# Nonpolar carbon beside negative charge: a nanobody for an HI1506-related protein

A binder at this site faces two kinds of chemistry. Methionine, leucine, valine and alanine offer a greasy surface, while a neighbouring stretch carries acidic side chains that are costly to pull out of water. How should a nanobody cover one while accommodating the other?

The target is an HI1506-related protein from an unclassified Oceanobacter, possibly just one domain of it. Every structure and every verdict on binding here comes from computation, with nothing measured in a lab.

Target sequence: MATATAKTPAKTPVKATDVQALMISTTKTVKSFRRAGLSFTQTPTLVPLTDLAEDQIKALKAEPMLIVHEVTELDDDAKAAIQSGAGE

Starting nanobody: QVQLQESGGGLVQAGGSLRLSCAASGSIGIIFSMGWYRQAPGKEREFVATIYNAGNTRYADSVKGRFTISRDNAKNTVYLQMNSLKPEDTAVYYCAVLLFIGGRITEENRYWGQGTQVTVSS

Predicted starting complex, target first:
Amino acid sequence: MATATAKTPAKTPVKATDVQALMISTTKTVKSFRRAGLSFTQTPTLVPLTDLAEDQIKALKAEPMLIVHEVTELDDDAKAAIQSGAGE
Amino acid sequence: QVQLQESGGGLVQAGGSLRLSCAASGSIGIIFSMGWYRQAPGKEREFVATIYNAGNTRYADSVKGRFTISRDNAKNTVYLQMNSLKPEDTAVYYCAVLLFIGGRITEENRYWGQGTQVTVSS
């Protein structure tokens, strides 16, 4: 269930790192691409890990047509943007 | 190293319109959001509008329905269309960009323009 190491910051028992989201875009030559039930473009999009199953995360990270960055810290404004989506 | 270049400010009569532009250049990396803030004399800087990477937007209550934020991703440029302007909209308007750097989207990665004056006369 929970995985923790002596170096885990304070809180999430789920992972060895505090990854909270993925920042995902397509590569320069790909205008759009669907993977793991999600659509992406060359504009980076923030996807919360809470919205993804483990197999979706693995598929996204393994996809050569996508650029995936791990996000480890989000301020309140960024969190609000994820939570509300379009125009709330 | 990020440079923000604002334009479009000026003097306009109440009820009029202005369109502000702000272009981001330099070592921008990944832009998470671009937005506008304003500061009237003797007041604290206040939030006006933001557009995020996903395309969603957020506005201060005082400008909803009158101001529209938009972005041209190819130019890394954000716009603020200001309609039905009122004297209380008079302020210096600042463009701001929030970057994703080092795995983080935090205030230390927010960069500001020099500001453009908007003056709404009655």

Numbering runs sequentially along each chain, without an antibody scheme. The binder's Ile30, Phe32, Phe100 and Ile105 start on the target's nonpolar surface, around Met23, Leu46 and Val71. Its CDR3 loop also makes backbone hydrogen bonds to target Thr72, Glu73 and Asp75. Each trial mutates the best design so far, called the template, and is ranked against it.

## CDR3 and the flanking loops

What happens when CDR3 takes R104Y and I105G together?

Prediction: The variant ranks lower, with no reliable pose. In the template, Arg104 forms a salt bridge with target Glu73, and Ile105 rests on target Leu46, Val71, Leu74 and Ala78. Tyrosine removes the charge, while glycine removes the packing side chain and loosens the backbone. Either could contribute.

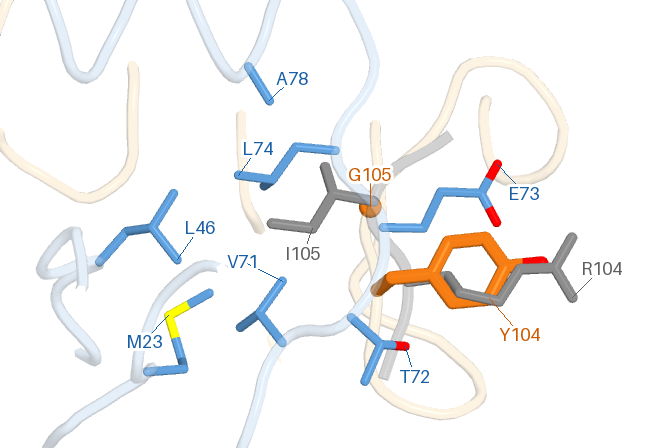
I105G and R104Y overlaid on the template's pose near target Leu46, Val71 and Glu73, with old side chains gray, new ones orange and target residues blue. Only one of the repeated predictions is pictured each time, with dashes for its possible hydrogen bonds; the text counts only contacts that most of the models share.

How does N53L in CDR2 fare with T106K in CDR3?

Prediction: The ranking holds about level. Leu53 trades asparagine's hydrogen bond to the target's Pro44 backbone for packing on Met23 and Pro44. Lys106 adds a salt bridge to target Glu73, but binder Arg110 loses its own to Asp77. Gains and losses may cancel, and the template stays.

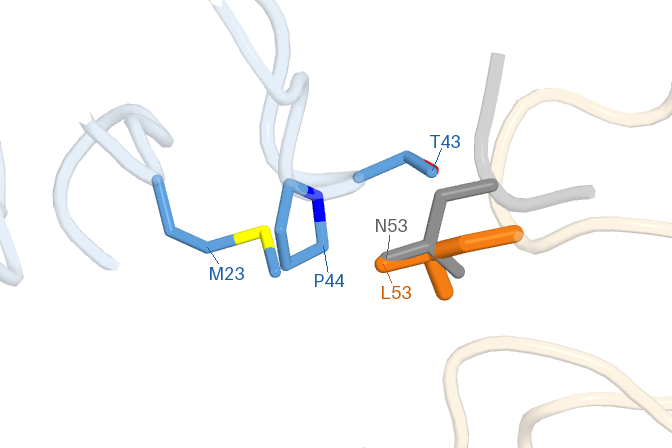
N53L beside target Met23, Thr43 and Pro44.

What does I30R do in CDR1?

Prediction: It ranks lower, and its placement is uncertain. Ile30 lies against target Met23 and Pro44. Neither can pair with a charge, so arginine probably suits this spot poorly.

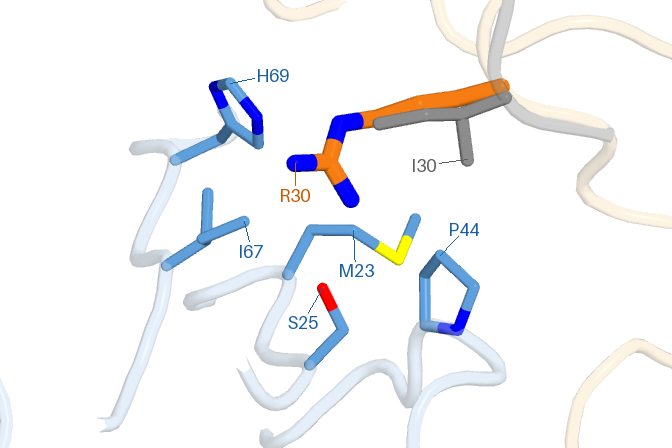
I30R overlaid on the template's pose near target Met23, Pro44 and His69.

What follows from R58S in CDR2?

Prediction: The rank scarcely moves. Arg58's salt bridge to target Asp77 disappears, and serine finds no lasting partner. The bridge appears dispensable, perhaps because water serves both charges nearly as well.

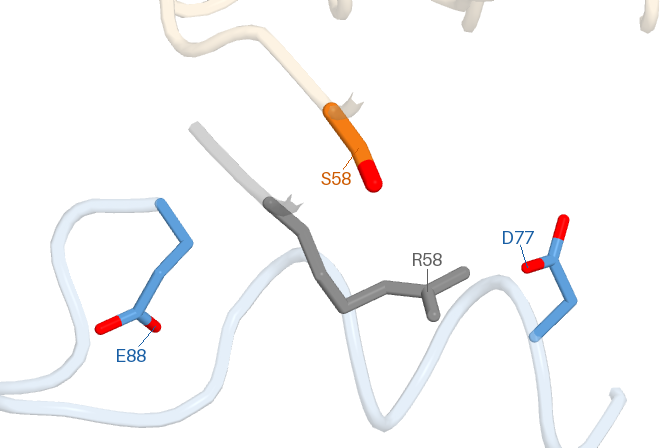
R58S with target Asp77 and Glu88.

And R58Y combined with I105S?

Prediction: This pair ranks lower and yields no dependable pose. Since the template can spare Arg58's bridge to Asp77, suspicion falls on placing a small, polar serine where Ile105 meets the target's nonpolar surface. Tyrosine's bulk remains a possible cause too.

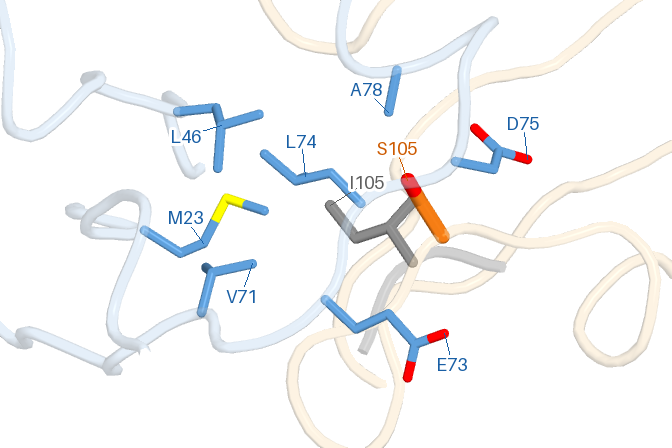
I105S overlaid on the template's pose among target Leu46, Val71, Leu74 and Ala78.

## The polar rim and the middle of CDR3

How does R104S fare alone?

Prediction: It ranks about the same. Serine still touches target Glu73, with a hydrogen bond replacing the salt bridge. Positive charge seems optional here, which points toward Gly105 in the first trial without clearing Tyr104.

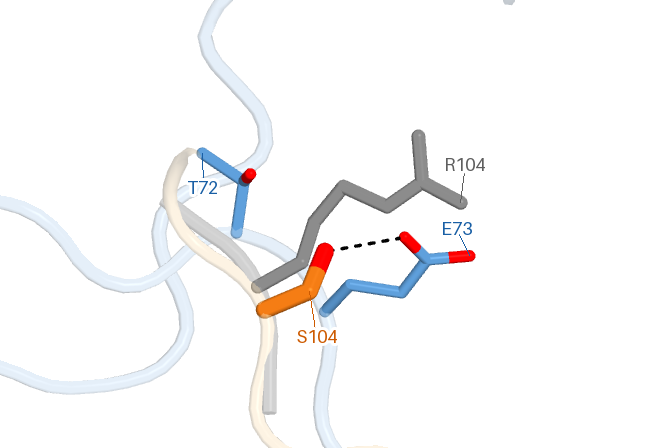
R104S beside target Thr72 and Glu73.

What about A54E in CDR2?

Prediction: There is no real change in rank. Ala54 has no steady partner, whereas glutamate reaches target Thr45, and binder Asn53 now leans on Thr43. These peripheral contacts apparently add little.

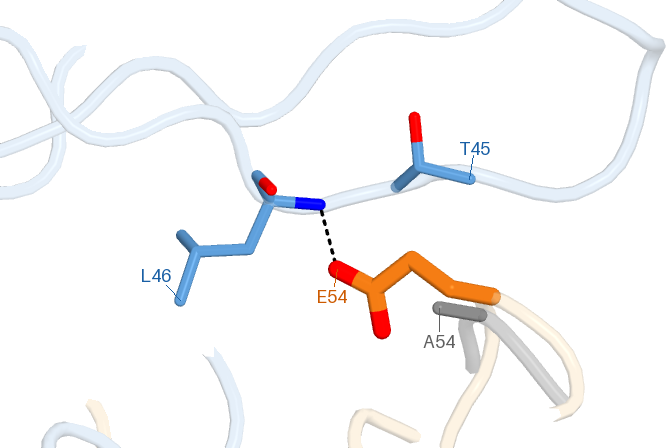
A54E near target Thr45 and Leu46.

What comes of N53V together with CDR3's R110L?

Prediction: The result ranks lower, without a trustworthy pose. Valine cannot make Asn53's side-chain hydrogen bond to target Pro44, nor leucine Arg110's bridge to Asp77. Both links also vanish in the level-ranking N53L/T106K variant, so their loss alone does not explain this drop.

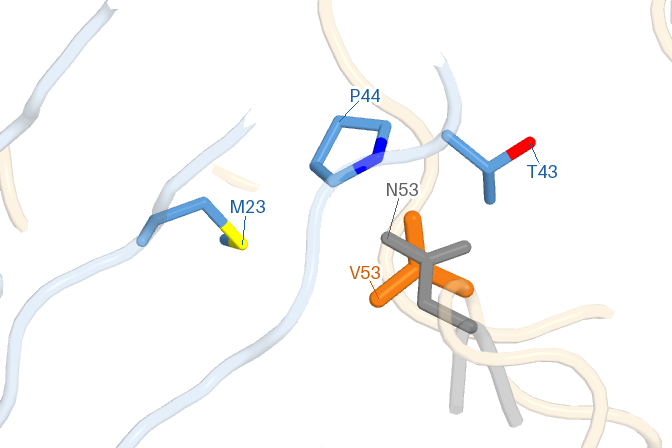
N53V near target Met23, Thr43 and Pro44.

What does I105V change?

Prediction: The variant roughly ties with the template. Valine keeps the backbone hydrogen bonds to target Glu73 and Asp75 and the packing on Leu74 and Ala78, but no longer reaches Leu46 or Val71. A shorter aliphatic side chain appears sufficient.

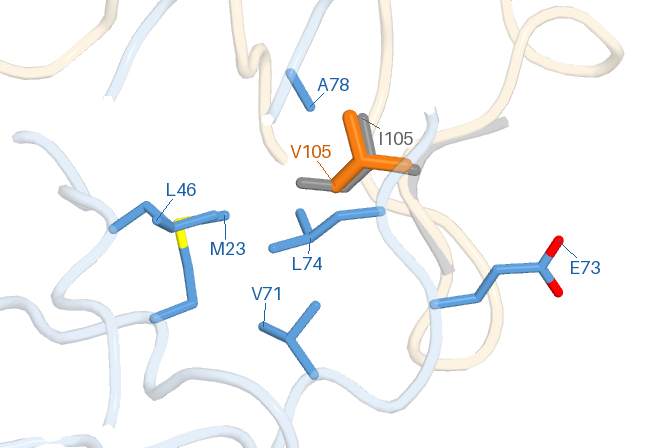
I105V among target Leu46, Val71, Leu74 and Ala78.

How does the charge reversal R58E turn out?

Prediction: Its rank is essentially unchanged. The bridge to target Asp77 goes, and glutamate makes no steady contact, presumably staying in water. None of these mutations has been kept, so the starting design remains the template.

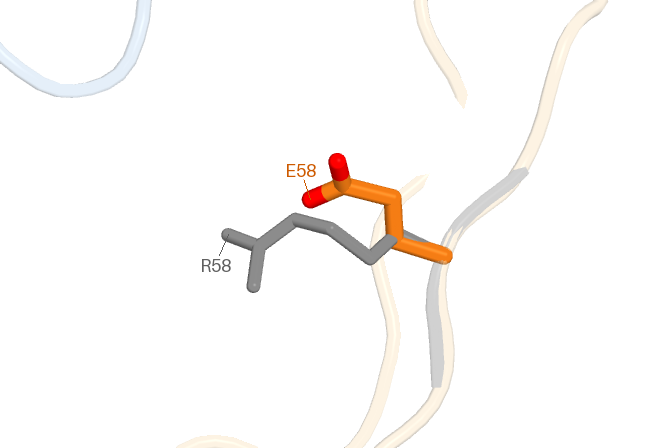
R58E with the old binder overlaid on the new pose, and no target residue close enough to draw.

## The nonpolar patch

What happens with G29S in CDR1 plus I105L?

Prediction: The pair ranks higher and becomes the template. Position 29 has no steady target contact before or after. Leu105 retains the backbone bonds and the packing on target Leu46, Leu74 and Ala78, though not Val71, while binder Phe32 gains Met23. Leucine's different branching may improve the fit, but serine could also help by restraining CDR1.

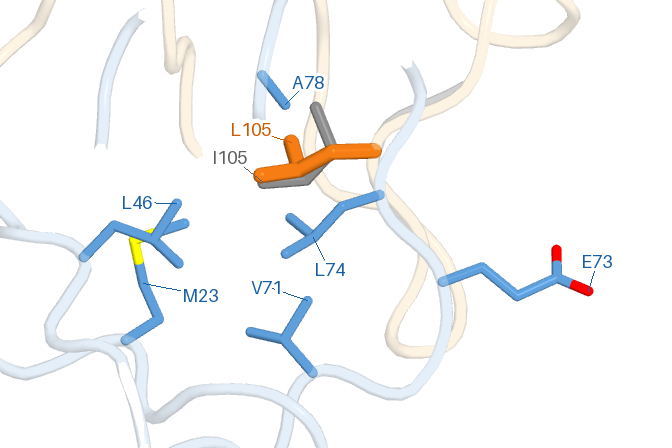
I105L among target Met23, Leu46, Leu74 and Ala78.

How do I30V and R58M fare together?

Prediction: They rank far lower, and no convincing pose emerges. Valine shortens the side chain resting on target Pro44, and methionine removes the bridge to Asp77. Earlier tolerance at position 58 makes Val30 the likelier cause, though neither mutation is tested alone.

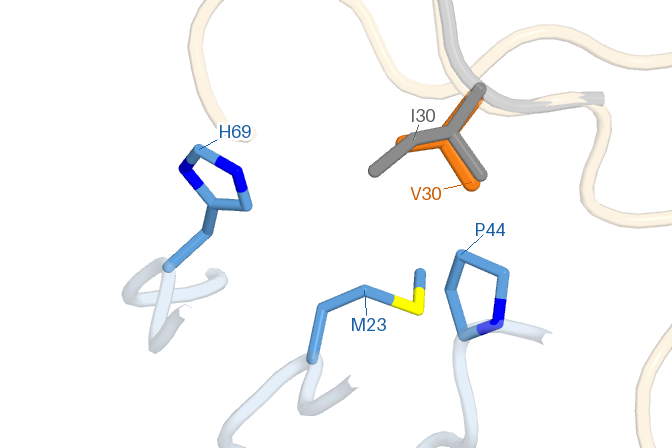
I30V overlaid on the template's pose near target Met23, Pro44 and His69.

What is the effect of F32N in CDR1?

Prediction: The design ranks lower. Phe32's ring spans target Met23, Leu46, Ala78 and Ala81, which the small, polar asparagine only grazes. Binder Ile30 and Leu98 pick up packing, evidently too little to replace the ring.

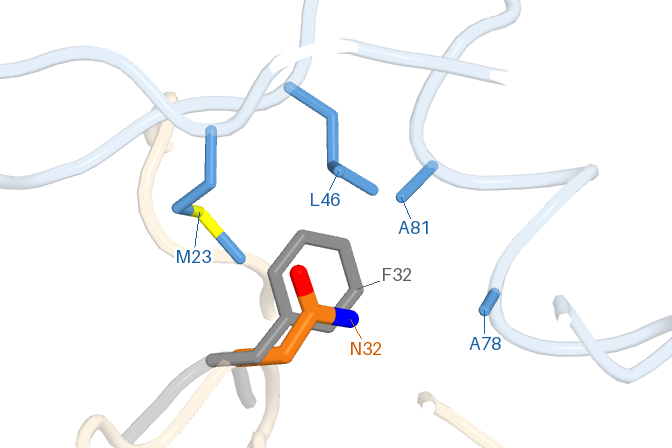
F32N facing target Met23, Leu46, Ala78 and Ala81.

And F100L in CDR3?

Prediction: It ranks on a par with the template and is not kept. Leucine covers the same target residues as phenylalanine: Met23, His69 and Val71. Nonpolar bulk may matter more here than aromaticity.

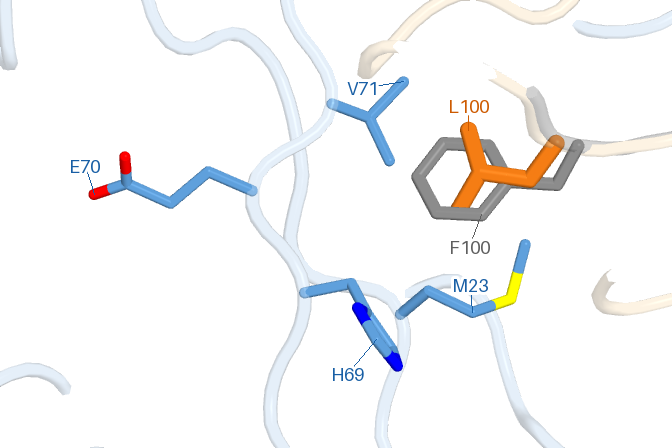
F100L against target Met23, His69 and Val71.

Where does L105H land?

Prediction: It ranks far lower, with no reliable placement. Leu105 sits among target Leu46, Leu74 and Ala78. Histidine's flat, polar ring probably fits badly there, and might disturb the adjoining backbone hydrogen bonds.

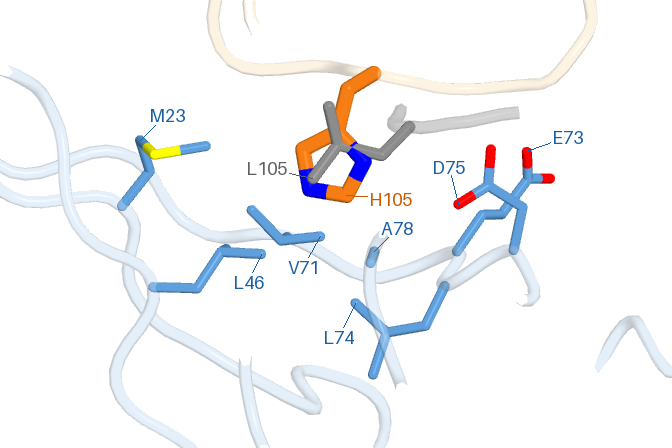
L105H overlaid on the template's pose among target Leu46, Leu74 and Ala78.

## The acidic stretch and CDR2

What does T106I do in CDR3?

Prediction: This variant ranks higher and is carried forward. Both side chains lie against target Glu73, and binder Gly103 actually loses a backbone bond to that residue. The contacts leave the gain unexplained, although isoleucine may cover glutamate's methylene groups better than threonine does.

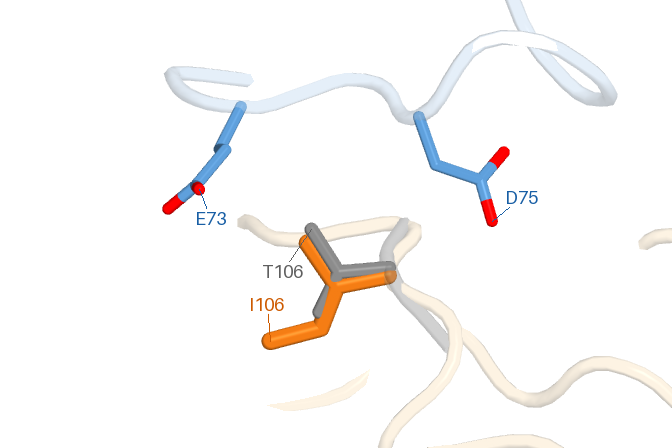
T106I beside target Glu73 and Asp75.

How does Y52L in CDR2 fare?

Prediction: The design ranks higher, so Leu52 joins the template. Tyr52 hydrogen-bonds to target Asp77 and touches Ala81, whereas leucine simply packs on Asp77. Binder Leu98 and Leu105 gain packing on Asp75, while several contacts with Ala81 and Thr43 fade. The smaller side chain may let the nanobody settle closer to the acidic stretch.

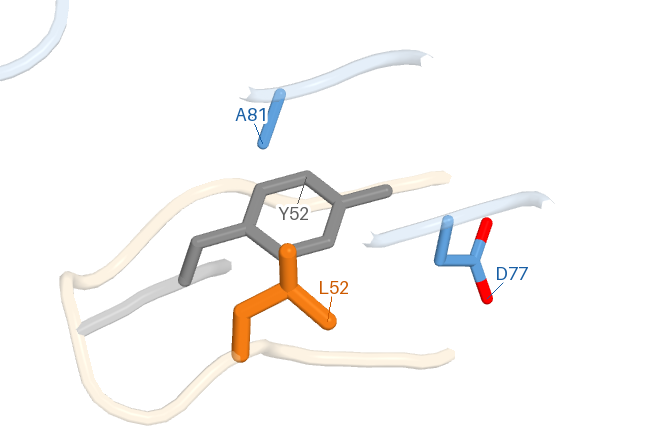
Y52L near target Asp77 and Ala81.

What does F32N do on this template?

Prediction: Here it ranks far lower. Asparagine only brushes target Met23, Leu46 and Ala78, where the ring packs. The binder's leucines also lose their contacts with Asp75 and Asp77, suggesting that Phe32 helps seat the wider interface.

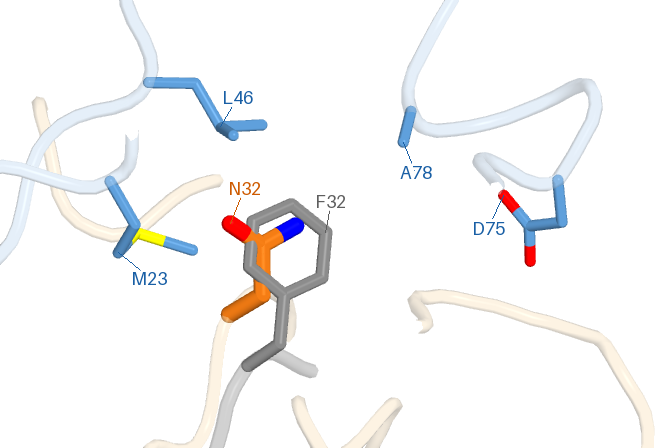
F32N with target Met23, Leu46, Asp75 and Ala78.

What comes of A54N in CDR2?

Prediction: The variant ranks far lower. Ala54 skims target Thr43, while asparagine skims Ser84, and the leucine contacts with Asp75 and Asp77 disappear. The pose may shift, but these faint local contacts do not explain so large a drop, especially as glutamate is tolerated here on the starting design.

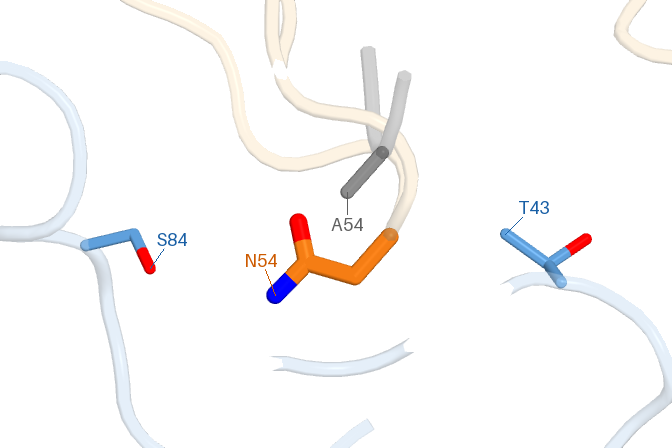
A54N with target Thr43 and Ser84.

## What this target wants

The best design carries G29S, Y52L, I105L and T106I. It ranks far higher than the start, with a confidently predicted interface.

Final nanobody: QVQLQESGGGLVQAGGSLRLSCAASGSISIIFSMGWYRQAPGKEREFVATILNAGNTRYADSVKGRFTISRDNAKNTVYLQMNSLKPEDTAVYYCAVLLFIGGRLIEENRYWGQGTQVTVSS

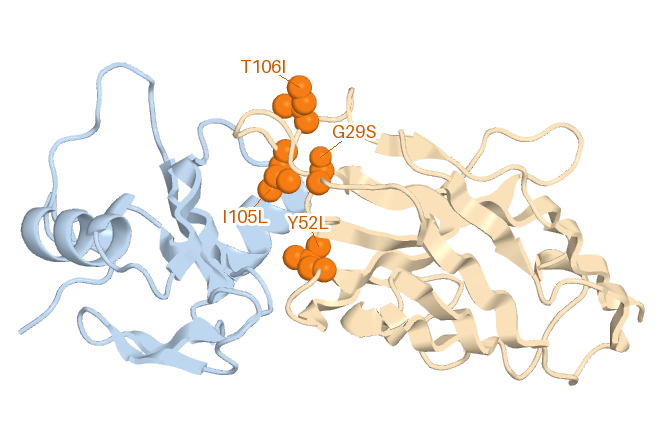
The whole final complex, with the target pale blue, the binder pale orange and side chains that differ from the start as orange spheres.

The predictions favor a nonpolar interface built alongside CDR3's backbone hydrogen bonds, which run from binder Gly103 and Leu105 to target Thr72, Glu73 and Asp75. Keep Phe32 over the target's Met23, Leu46 and Ala78, and Ile30 against Pro44. Binder position 105 favors an aliphatic side chain: leucine is in the best design, and isoleucine and valine are tolerated. Position 100 accepts phenylalanine or leucine.

Even beside the acidic residues, the predictions favor nonpolar packing, with binder Leu52 on Asp77 and Ile106 on Glu73. The salt bridges from Arg58 and Arg104 each appear dispensable on the starting design.

Avoid arginine at binder position 30, asparagine at 32, histidine at 105 and, in the final design, asparagine at 54. Glycine or serine at 105 and valine at 30 are also suspect, though each is tested only alongside another mutation.